# Substitutions in an antibody Fv modelled against UPF0102 protein CODIS_00140

The starting design is an antibody Fv directed at CODIS_00140, a UPF0102 protein from Gammaproteobacteria. All structures and outcomes here are computed from models of the interface, not measured.

Target sequence: MIAKHLEYGQQAEQQALDFLQSRGLRLQERNFRCKTGEIDLVMRDAGTLVFVEVRFRQSNDFGRALETVTASKQRKLLATANRYIQMKRIDSACRFDIVALNGSGSTPMEWIKNAIQIAW

Starting design: VH: QVQLVQSGGGLVQPGGSLRVSCAASGFSFDNTALDWVRQAPGKGFEWVGRSSSFGGDETTEYAASVRGRFTISRHTSEDLLYLELNTVKTEDTAVYFCARFNLLPTSSGYFSLALDIWGQGTMVTVSS VL: DIQMTQSPSSVSASVGDRVIITCRASQGSDGGVAWYQQKPGRAPRLLIYDASTLHSGVPSRFSGRGSGTEFTLTINSLQPEDFATYYCQQLKGQRLTFGGGTKVEIK

Computed backbone of the complex, before any changes:
Amino acid sequence: MIAKHLEYGQQAEQQALDFLQSRGLRLQERNFRCKTGEIDLVMRDAGTLVFVEVRFRQSNDFGRALETVTASKQRKLLATANRYIQMKRIDSACRFDIVALNGSGSTPMEWIKNAIQIAW
Amino acid sequence: QVQLVQSGGGLVQPGGSLRVSCAASGFSFDNTALDWVRQAPGKGFEWVGRSSSFGGDETTEYAASVRGRFTISRHTSEDLLYLELNTVKTEDTAVYFCARFNLLPTSSGYFSLALDIWGQGTMVTVSS
Amino acid sequence: DIQMTQSPSSVSASVGDRVIITCRASQGSDGGVAWYQQKPGRAPRLLIYDASTLHSGVPSRFSGRGSGTEFTLTINSLQPEDFATYYCQQLKGQRLTFGGGTKVEIK
């Protein structure tokens, strides 16, 4: 069963993927899931592994489309990425990017590299 | 407060068995990769193996020199990592360290892997 | 499969000296190199990872450089607590390979 909200999310993810591929990134995996969470897209930017969070907003939100990720969310993303890295035997450096799509149709895409940084 | 505290070790005869332990505190044991690394007297380091646990899925890797003889396991309710040395040889004589294999931020906003926390080491001597 | 060669194997130096340690890999890696400090009878301590990133709490007199197959650790203005053995380490295929070490001794 495909709900309307699920269909919109799948369309936004595909748009983000097409955009990133047009910018030279190569797809490694989609919708990686484990008990700690999920990662929407796993891409390669040359030698760097890129974990991508896709965000979709239907409203015309003037505020910040990319709010800081909470400490709890960052820990979940790191744990999920670590799972992927160990399973796939990744040696390279990695980063977390966000692709935000606002509204519907021809809405501009925002791509934020290194969008998730964890202070230690 | 983040630390790895080791115990066990000692003397063992060739062909015998011994277990060394590593207790974790100050971080999530269930979402970690932990390595065993050994250092023979007067020598450098040799990677022994890794136990990875993320999302409840556990995997184990071993160096070729110890595969089939050593076993890495976890006691998750007690936050303990074990290394069981079986069918030991004199060349297994070393200080055995446990260390956390962790994803760390770089200055450019990227992340990279390193052994960021080490236990104090446990001496294992294989001698007849 | 990767061999890591460190040079020199030892160096005698005085407090205040600049010390440079070189590590060469038999094959290049995209993951960079980590550097560890070990004092006698103690566990190693992570100094630098990804070739040039200082680990938390490591003094700025330590620096790392390099890419591909050649990497250096530099200690600017050596301090009494810096007399130790230094090891490089490379990651490939999720396996770790260490250099043979460089002992920094008081002159």
């Amino acid at each position: 069963m495909i709900a309307k909200h699920l269909e919109y999310g799948q369309q936004a993810e595909q748009q983000a993927l097409d955009f990133l591929q047009s910018r030279g990134l190569r797809l490694q995996e989609r919708n990686f899931r484990c008990k700690t969470g999920e990662i929407d897209l796993v891409m390669r930017d040359a030698g760097t592994l890129v974990f991508v969070e896709v965000r979709f907003r239907q409203s015309n939100d003037f505020g910040r489309a990319l709010e800081t990720v909470t400490a709890s969310k960052q820990r979940k993303l790191l744990a999920t990425a670590n799972r992927y890295i160990q399973m796939k035997r990744i040696d390279s450096a990695c980063r977390f990017d966000i692709v935000a799509l606002n509204g519907s149709g021809s809405t501009p895409m925002e791509w934020i590299k290194n969008a998730i940084q964890i202070a230690w | 407060q983040v630390q790895l505290v080791q115990s066990g070790g000692g003397l063992v005869q060739p062909g015998g068995s011994l277990r060394v332990s590593c207790a974790a505190s100050g971080f999530s044991f269930d979402n970690t990769a932990l390595d065993w690394v050994r250092q023979a007297p007067g020598k450098g380091f040799e990677w022994v193996g890794r136990s990875s646990s993320f999302g409840g899925d556990e995997t184990t890797e071993y160096a070729a020199s110890v595969r089939g003889r050593f076993t890495i396991s976890r006691h998750t309710s007690e936050d303990l990592l074990y290394l069981e040395l079986n069918t030991v040889k004199t060349e297994d004589t070393a200080v055995y360290f446990c260390a956390r294999f962790n994803l760390l931020p770089t200055s450019s906003g990227y992340f990279s892997l390193a052994l960021d926390i080490w236990g104090q080491g446990t001496m294992v001597t294989v001698s007849s | 499969d990767i061999q890591m060669t460190q040079s020199p194997s030892s160096v005698s130096a005085s407090v205040g000296d600049r010390v440079i340690i070189t590590c060469r890999a038999s094959q290049g890696s995209d993951g960079g190199v980590a550097w560890y400090q070990q004092k006698p009878g103690r566990a190693p301590r992570l100094l630098i990872y990804d070739a040039s990133t200082l680990h938390s709490g490591v003094p700025s007199r330590f620096s790392g450089r390099g890419s591909g197959t050649e990497f250096t650790l530099t200690i600017n203005s050596l301090q009494p607590e810096d007399f130790a053995t230094y090891y490089c380490q490379q990651l490939k295929g999720q396996r770790l390979t260490f250099g043979g070490g460089t002992k920094v001794e008081i002159k």

Numbering is sequential along each chain, and binder residues are marked VH or VL. CDR-H2 lies against the target helix bearing Asn82, Arg83 and Gln86. CDR-H3 spans that helix and the Cys94–Phe96 strand, while CDR-L3 meets the Arg89–Asp91 loop. This design is the initial lead.

## 1. VH Phe54

With valine in place of VH Phe54, the binder likely ranks far below the current lead. The CDR-H2 phenylalanine rests on target Asn82, Arg83 and Gln86, whereas the mutant cannot be placed reliably. Valine is probably too short to cover this helix face.

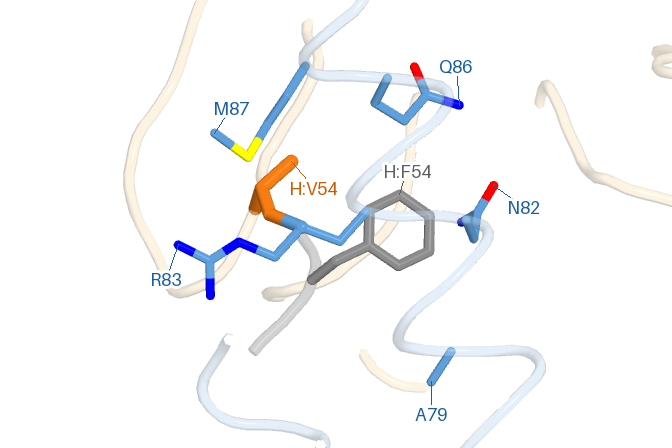
Valine in place of VH Phe54 near target Asn82, Arg83 and Gln86, with the old side chain gray, the new one orange and target residues blue. Each close-up shows one of several predicted models, with close polar atoms joined by dashes; a bond that most other predictions lack is treated as absent in the text.

## 2. VL Asp30

As far as predicted binding goes, phenylalanine in place of VL Asp30 is about neutral. Both residues touch target Ser92 from CDR-L1, so the ring finds no new partner. Elsewhere, VH Phe101 loses contact with target Gln86, and VH Pro105 with target Trp120.

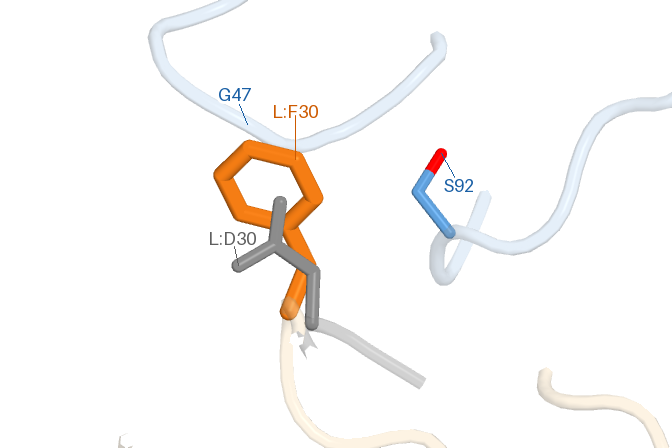
Phenylalanine in place of VL Asp30, with target Gly47 and Ser92.

## 3. VL Gly93

For the mutant with arginine in place of VL Gly93, the interface is predicted to bind far better. The CDR-L3 backbone keeps its hydrogen bond to target Asp91, and the new side chain lies against target Arg89, although VH Phe101 leaves target Gln86. The added packing plausibly outweighs repulsion between the arginines. This mutant becomes the current lead.

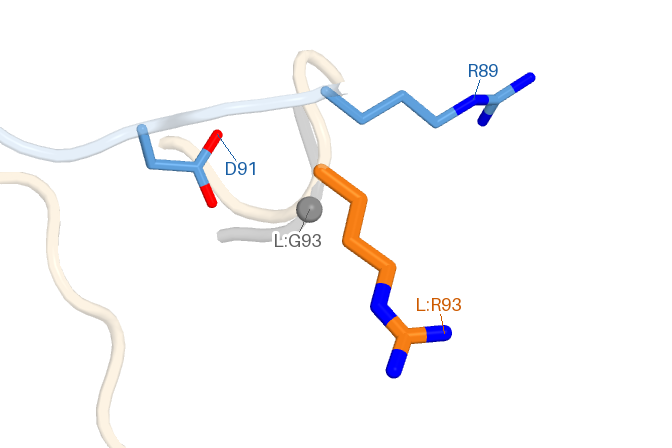
Arginine in place of VL Gly93, with target Arg89 and Asp91.

## 4. VL Leu91

Applied to the current lead, asparagine in place of VL Leu91 disfavors modelled binding. Leucine packs against target Asp91, which the polar amide only grazes. Among other shifts, VL Gln94 trades its backbone hydrogen bond to Asp91 for a bond to the target Ile85 backbone. A looser hold on Asp91 may explain the decline.

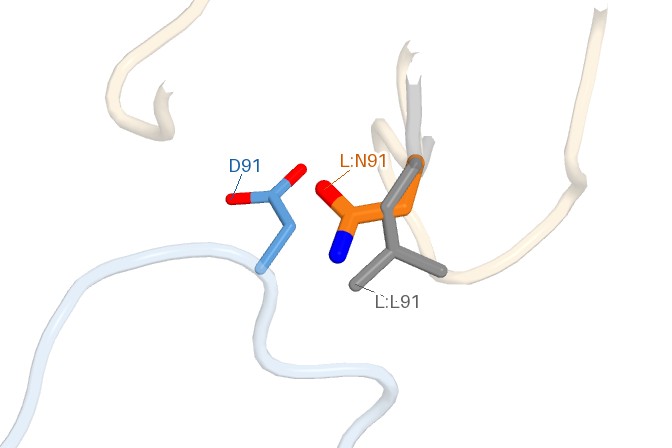
Asparagine in place of VL Leu91, with target Asp91.

## 5. VH Thr59

With glutamine in place of VH Thr59, the binder likely ranks alongside the current lead. Threonine scarcely reaches target Arg83, while the longer glutamine hydrogen-bonds to it. The new bond may merely replace bonds to water.

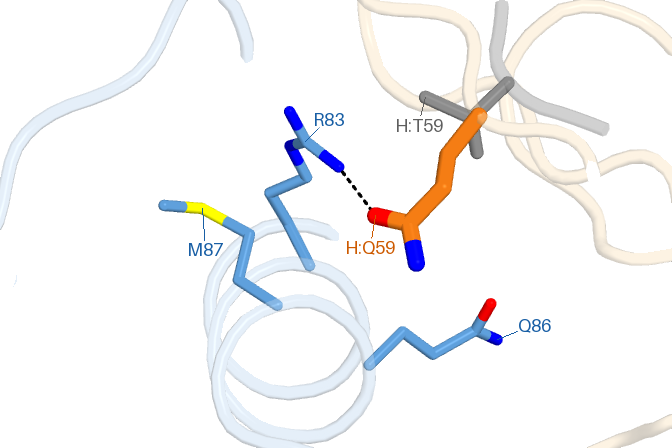
Glutamine in place of VH Thr59, with target Arg83, Gln86 and Met87.

## 6. VL Leu91

For computed binding, tyrosine in place of VL Leu91 is strongly detrimental. Tyrosine contacts target Asp91 as leucine does, and VL Gln94 gains a hydrogen bond to the target Ile85 backbone. These contacts do not account for the drop.

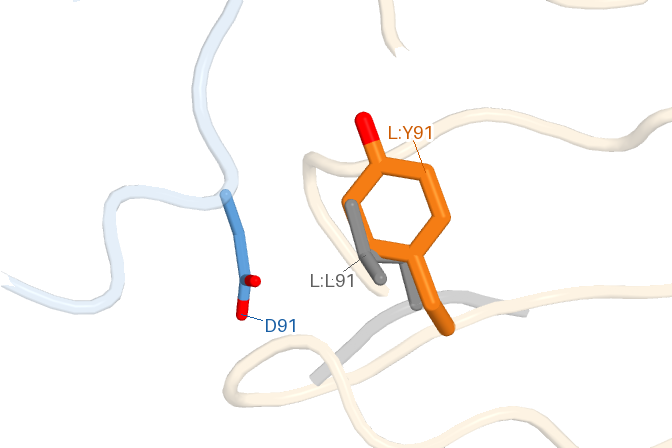
Tyrosine in place of VL Leu91, with target Asp91.

## 7. VH Arg50

For the mutant with tyrosine in place of VH Arg50, the interface is expected to bind far worse. The arginine only brushes target Gln86, yet the mutant has no dependable pose. So slight a contact explains little, but Arg50 may support the surrounding binder loops.

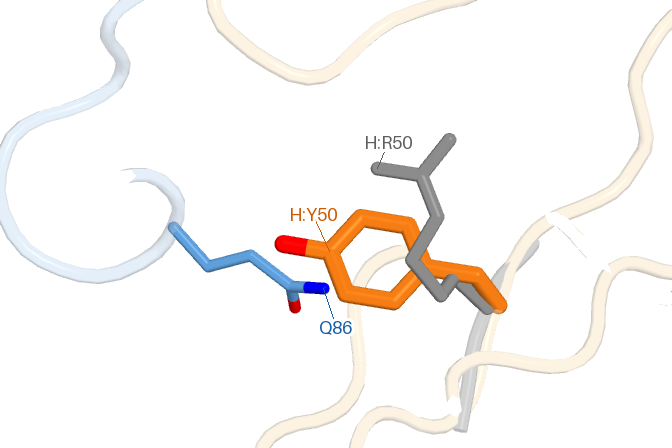
Tyrosine in place of VH Arg50, laid onto the earlier design's pose, with target Gln86.

## 8. VL Arg93

Applied to the current lead, proline in place of VL Arg93 strongly disfavors predicted binding. Arginine packs against target Arg89 and bonds to Asp91 through its backbone, whereas the mutant's placement is uncertain. Proline lacks an amide hydrogen and restricts the backbone, which may disrupt an interaction that both glycine and arginine allow.

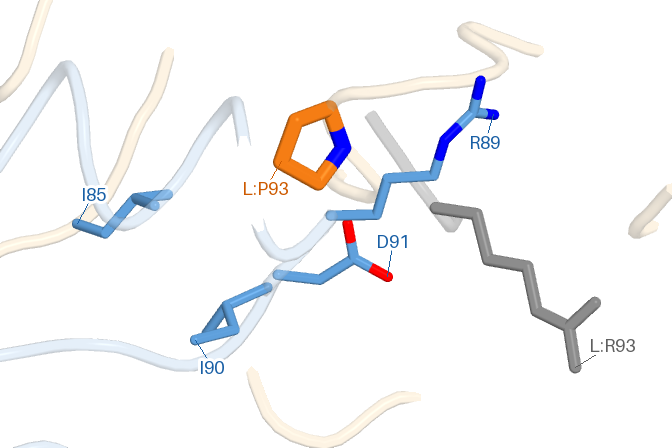
Proline in place of VL Arg93, laid onto the earlier design's pose, with target Arg89, Ile90 and Asp91.

## 9. VH Phe111

With tryptophan in place of VH Phe111, the binder likely ranks level with the current lead. Both residues contact target Leu78 and Phe96 and share a backbone hydrogen bond with Cys94. The indole also reaches target Ile116 through Ala119 and bonds to the Ile116 backbone, while VH Tyr110 loses target Ala93. Phenylalanine apparently already supplies what matters here.

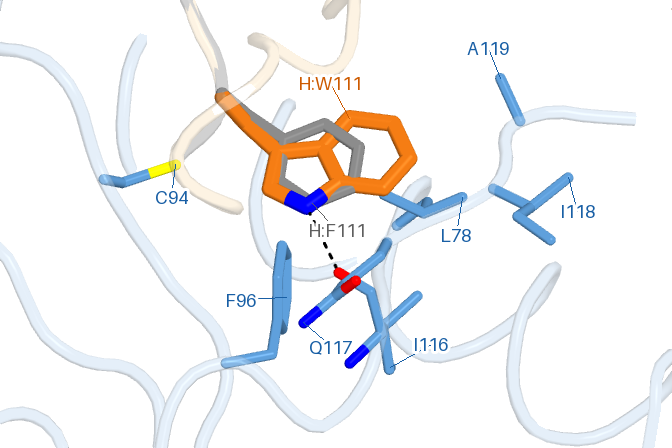
Tryptophan in place of VH Phe111, with target Leu78, Cys94, Phe96 and Ile116 through Ala119.

## 10. VH Leu103

As far as modelled binding goes, glutamate in place of VH Leu103 is highly detrimental. Leucine sits against target Asn82 and Ile85, and no reliable complex emerges for the mutant. Burying a carboxylate beside Ile85 is probably costly.

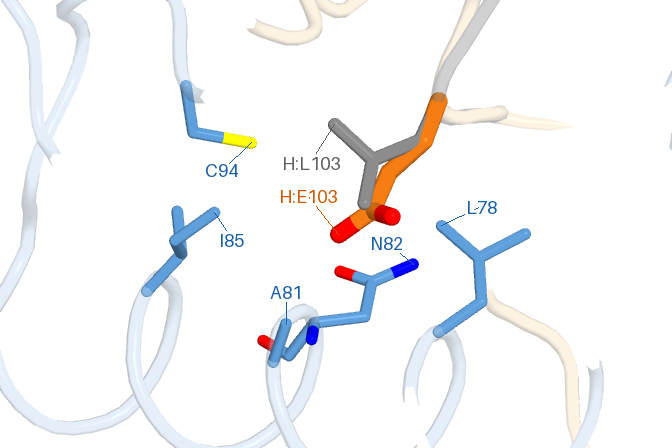
Glutamate in place of VH Leu103, laid onto the earlier design's pose, with target Leu78, Asn82, Ile85 and Cys94.

## 11. VL Leu91

For the mutant with phenylalanine in place of VL Leu91, the interface is predicted to bind much as before. The contact with target Asp91 persists, and VL Gln94 again gains its bond to the target Ile85 backbone. Since a ring is tolerated, tyrosine's penalty probably stems from its hydroxyl. Together with the asparagine result, this suggests a preference for nonpolar side chains.

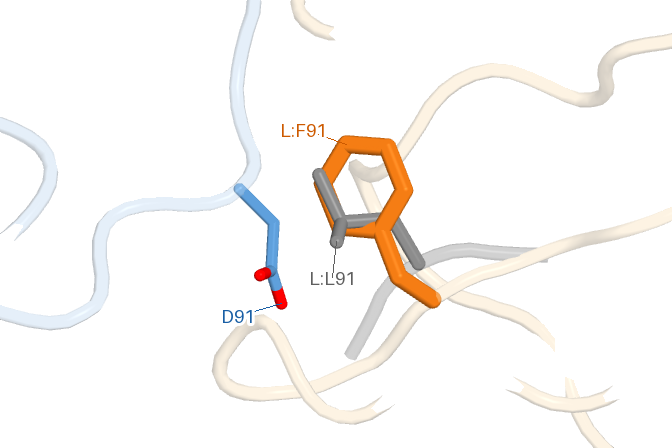
Phenylalanine in place of VL Leu91, with target Asp91.

## 12. VH Gly109

Applied to the current lead, phenylalanine in place of VH Gly109 sharply disfavors computed binding. Glycine skims target Arg95, Asn114 and Gln117, and the ring presses against the latter two. VH Ser108 and Phe111 gain contacts, while VH Tyr110 loses target Ala93. The added packing does not explain the decline, but CDR-H3 may need glycine's small size or flexibility.

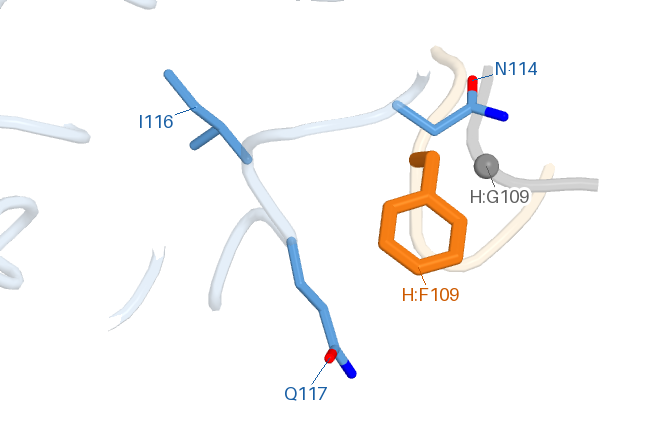
Phenylalanine in place of VH Gly109, with target Asn114, Ile116 and Gln117.

## 13. VH Leu103

With phenylalanine in place of VH Leu103, the binder likely ranks below the current lead. The ring retains target Asn82 and Ile85 and adds Leu78 and Cys94, while VH Phe111 gains target Ile118. Given the glutamate result as well, the site seems to favor leucine's shape along with its hydrophobicity.

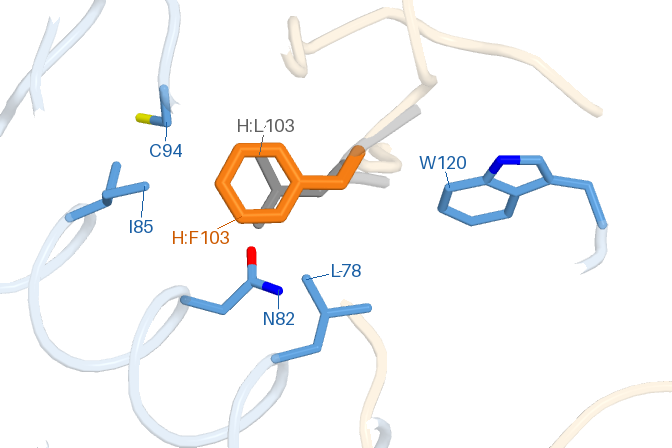
Phenylalanine in place of VH Leu103, with target Leu78, Asn82, Ile85 and Cys94.

## 14. VH Tyr110

For predicted binding, glutamate in place of VH Tyr110 is beneficial. Tyrosine touches target Thr48, Ala93 and Arg95, whereas glutamate keeps only Arg95. A negative charge beside that arginine may outweigh the lost packing, although no salt bridge is modelled. This mutant becomes the current lead.

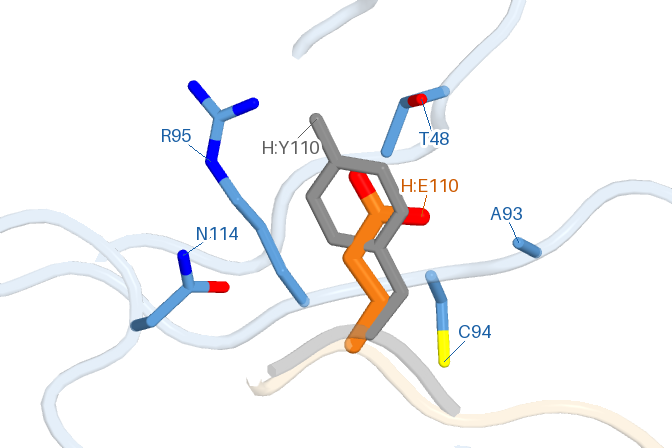
Glutamate in place of VH Tyr110, with target Thr48, Ala93 and Arg95.

## 15. VL Lys92

For the mutant with arginine in place of VL Lys92, the interface is expected to bind about the same. Both cationic side chains make only marginal contact with target Asp91. A salt bridge appears between VH Asp57 and target Arg83, without evident benefit.

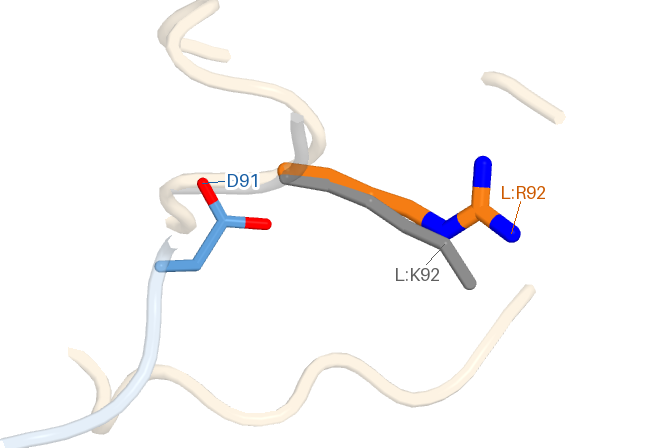
Arginine in place of VL Lys92, with target Asp91.

## 16. VL Arg95

Applied to the current lead, tyrosine in place of VL Arg95 is essentially neutral for modelled binding. It removes a positive charge near target Arg89 but hardly touches that residue. VH Asp57 shifts from target Lys35 to a salt bridge with Arg83, and VH Phe54 loses target Ala79. Either the repulsion is minor or these changes offset its relief.

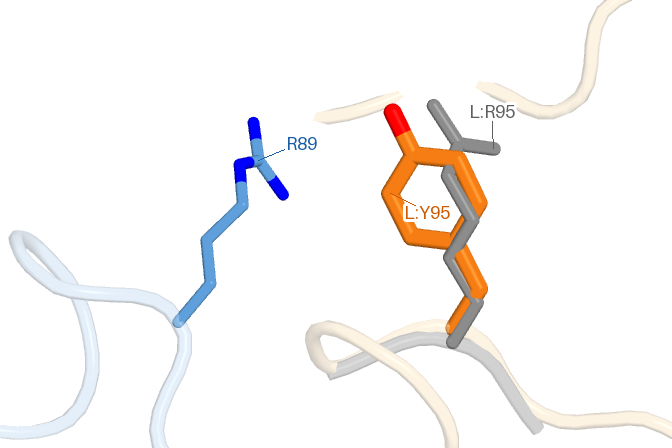
Tyrosine in place of VL Arg95, with target Arg89.

## The final design and what the predictions favor

The best design carries arginine in place of VL Gly93 and glutamate in place of VH Tyr110. Its interface is confidently modelled, and it is predicted to bind far better than the starting design.

Final design: VH: QVQLVQSGGGLVQPGGSLRVSCAASGFSFDNTALDWVRQAPGKGFEWVGRSSSFGGDETTEYAASVRGRFTISRHTSEDLLYLELNTVKTEDTAVYFCARFNLLPTSSGEFSLALDIWGQGTMVTVSS VL: DIQMTQSPSSVSASVGDRVIITCRASQGSDGGVAWYQQKPGRAPRLLIYDASTLHSGVPSRFSGRGSGTEFTLTINSLQPEDFATYYCQQLKRQRLTFGGGTKVEIK

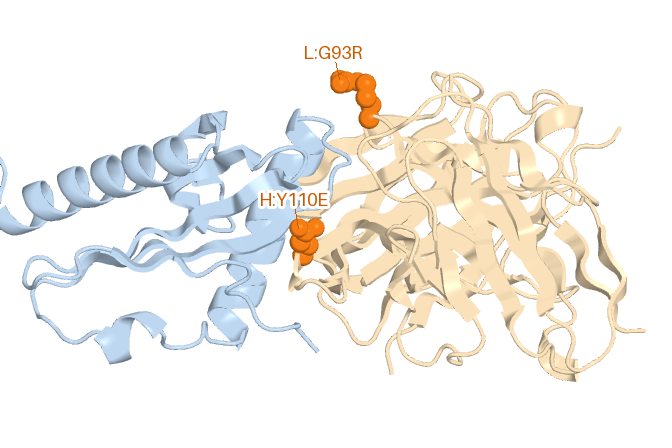
The whole final complex, with the target pale blue, the binder pale orange and the side chains that differ from the start as orange spheres.

Against the target helix, the predictions favor phenylalanine at VH 54 and leucine at VH 103. Along the strand, they favor an aromatic residue at VH 111, backbone-bonded to target Cys94, and glutamate at VH 110 beside target Arg95. At the target's Arg89–Asp91 loop, they favor arginine at VL 93 and nonpolar leucine or phenylalanine at VL 91. VH Arg50 and Gly109 appear worth keeping despite their slight contacts.

The predictions disfavor valine at VH 54, charge or an aromatic ring at VH 103, bulk at VH 109, polar groups at VL 91 and proline at VL 93. Extra contacts alone are a poor guide to predicted binding against this target.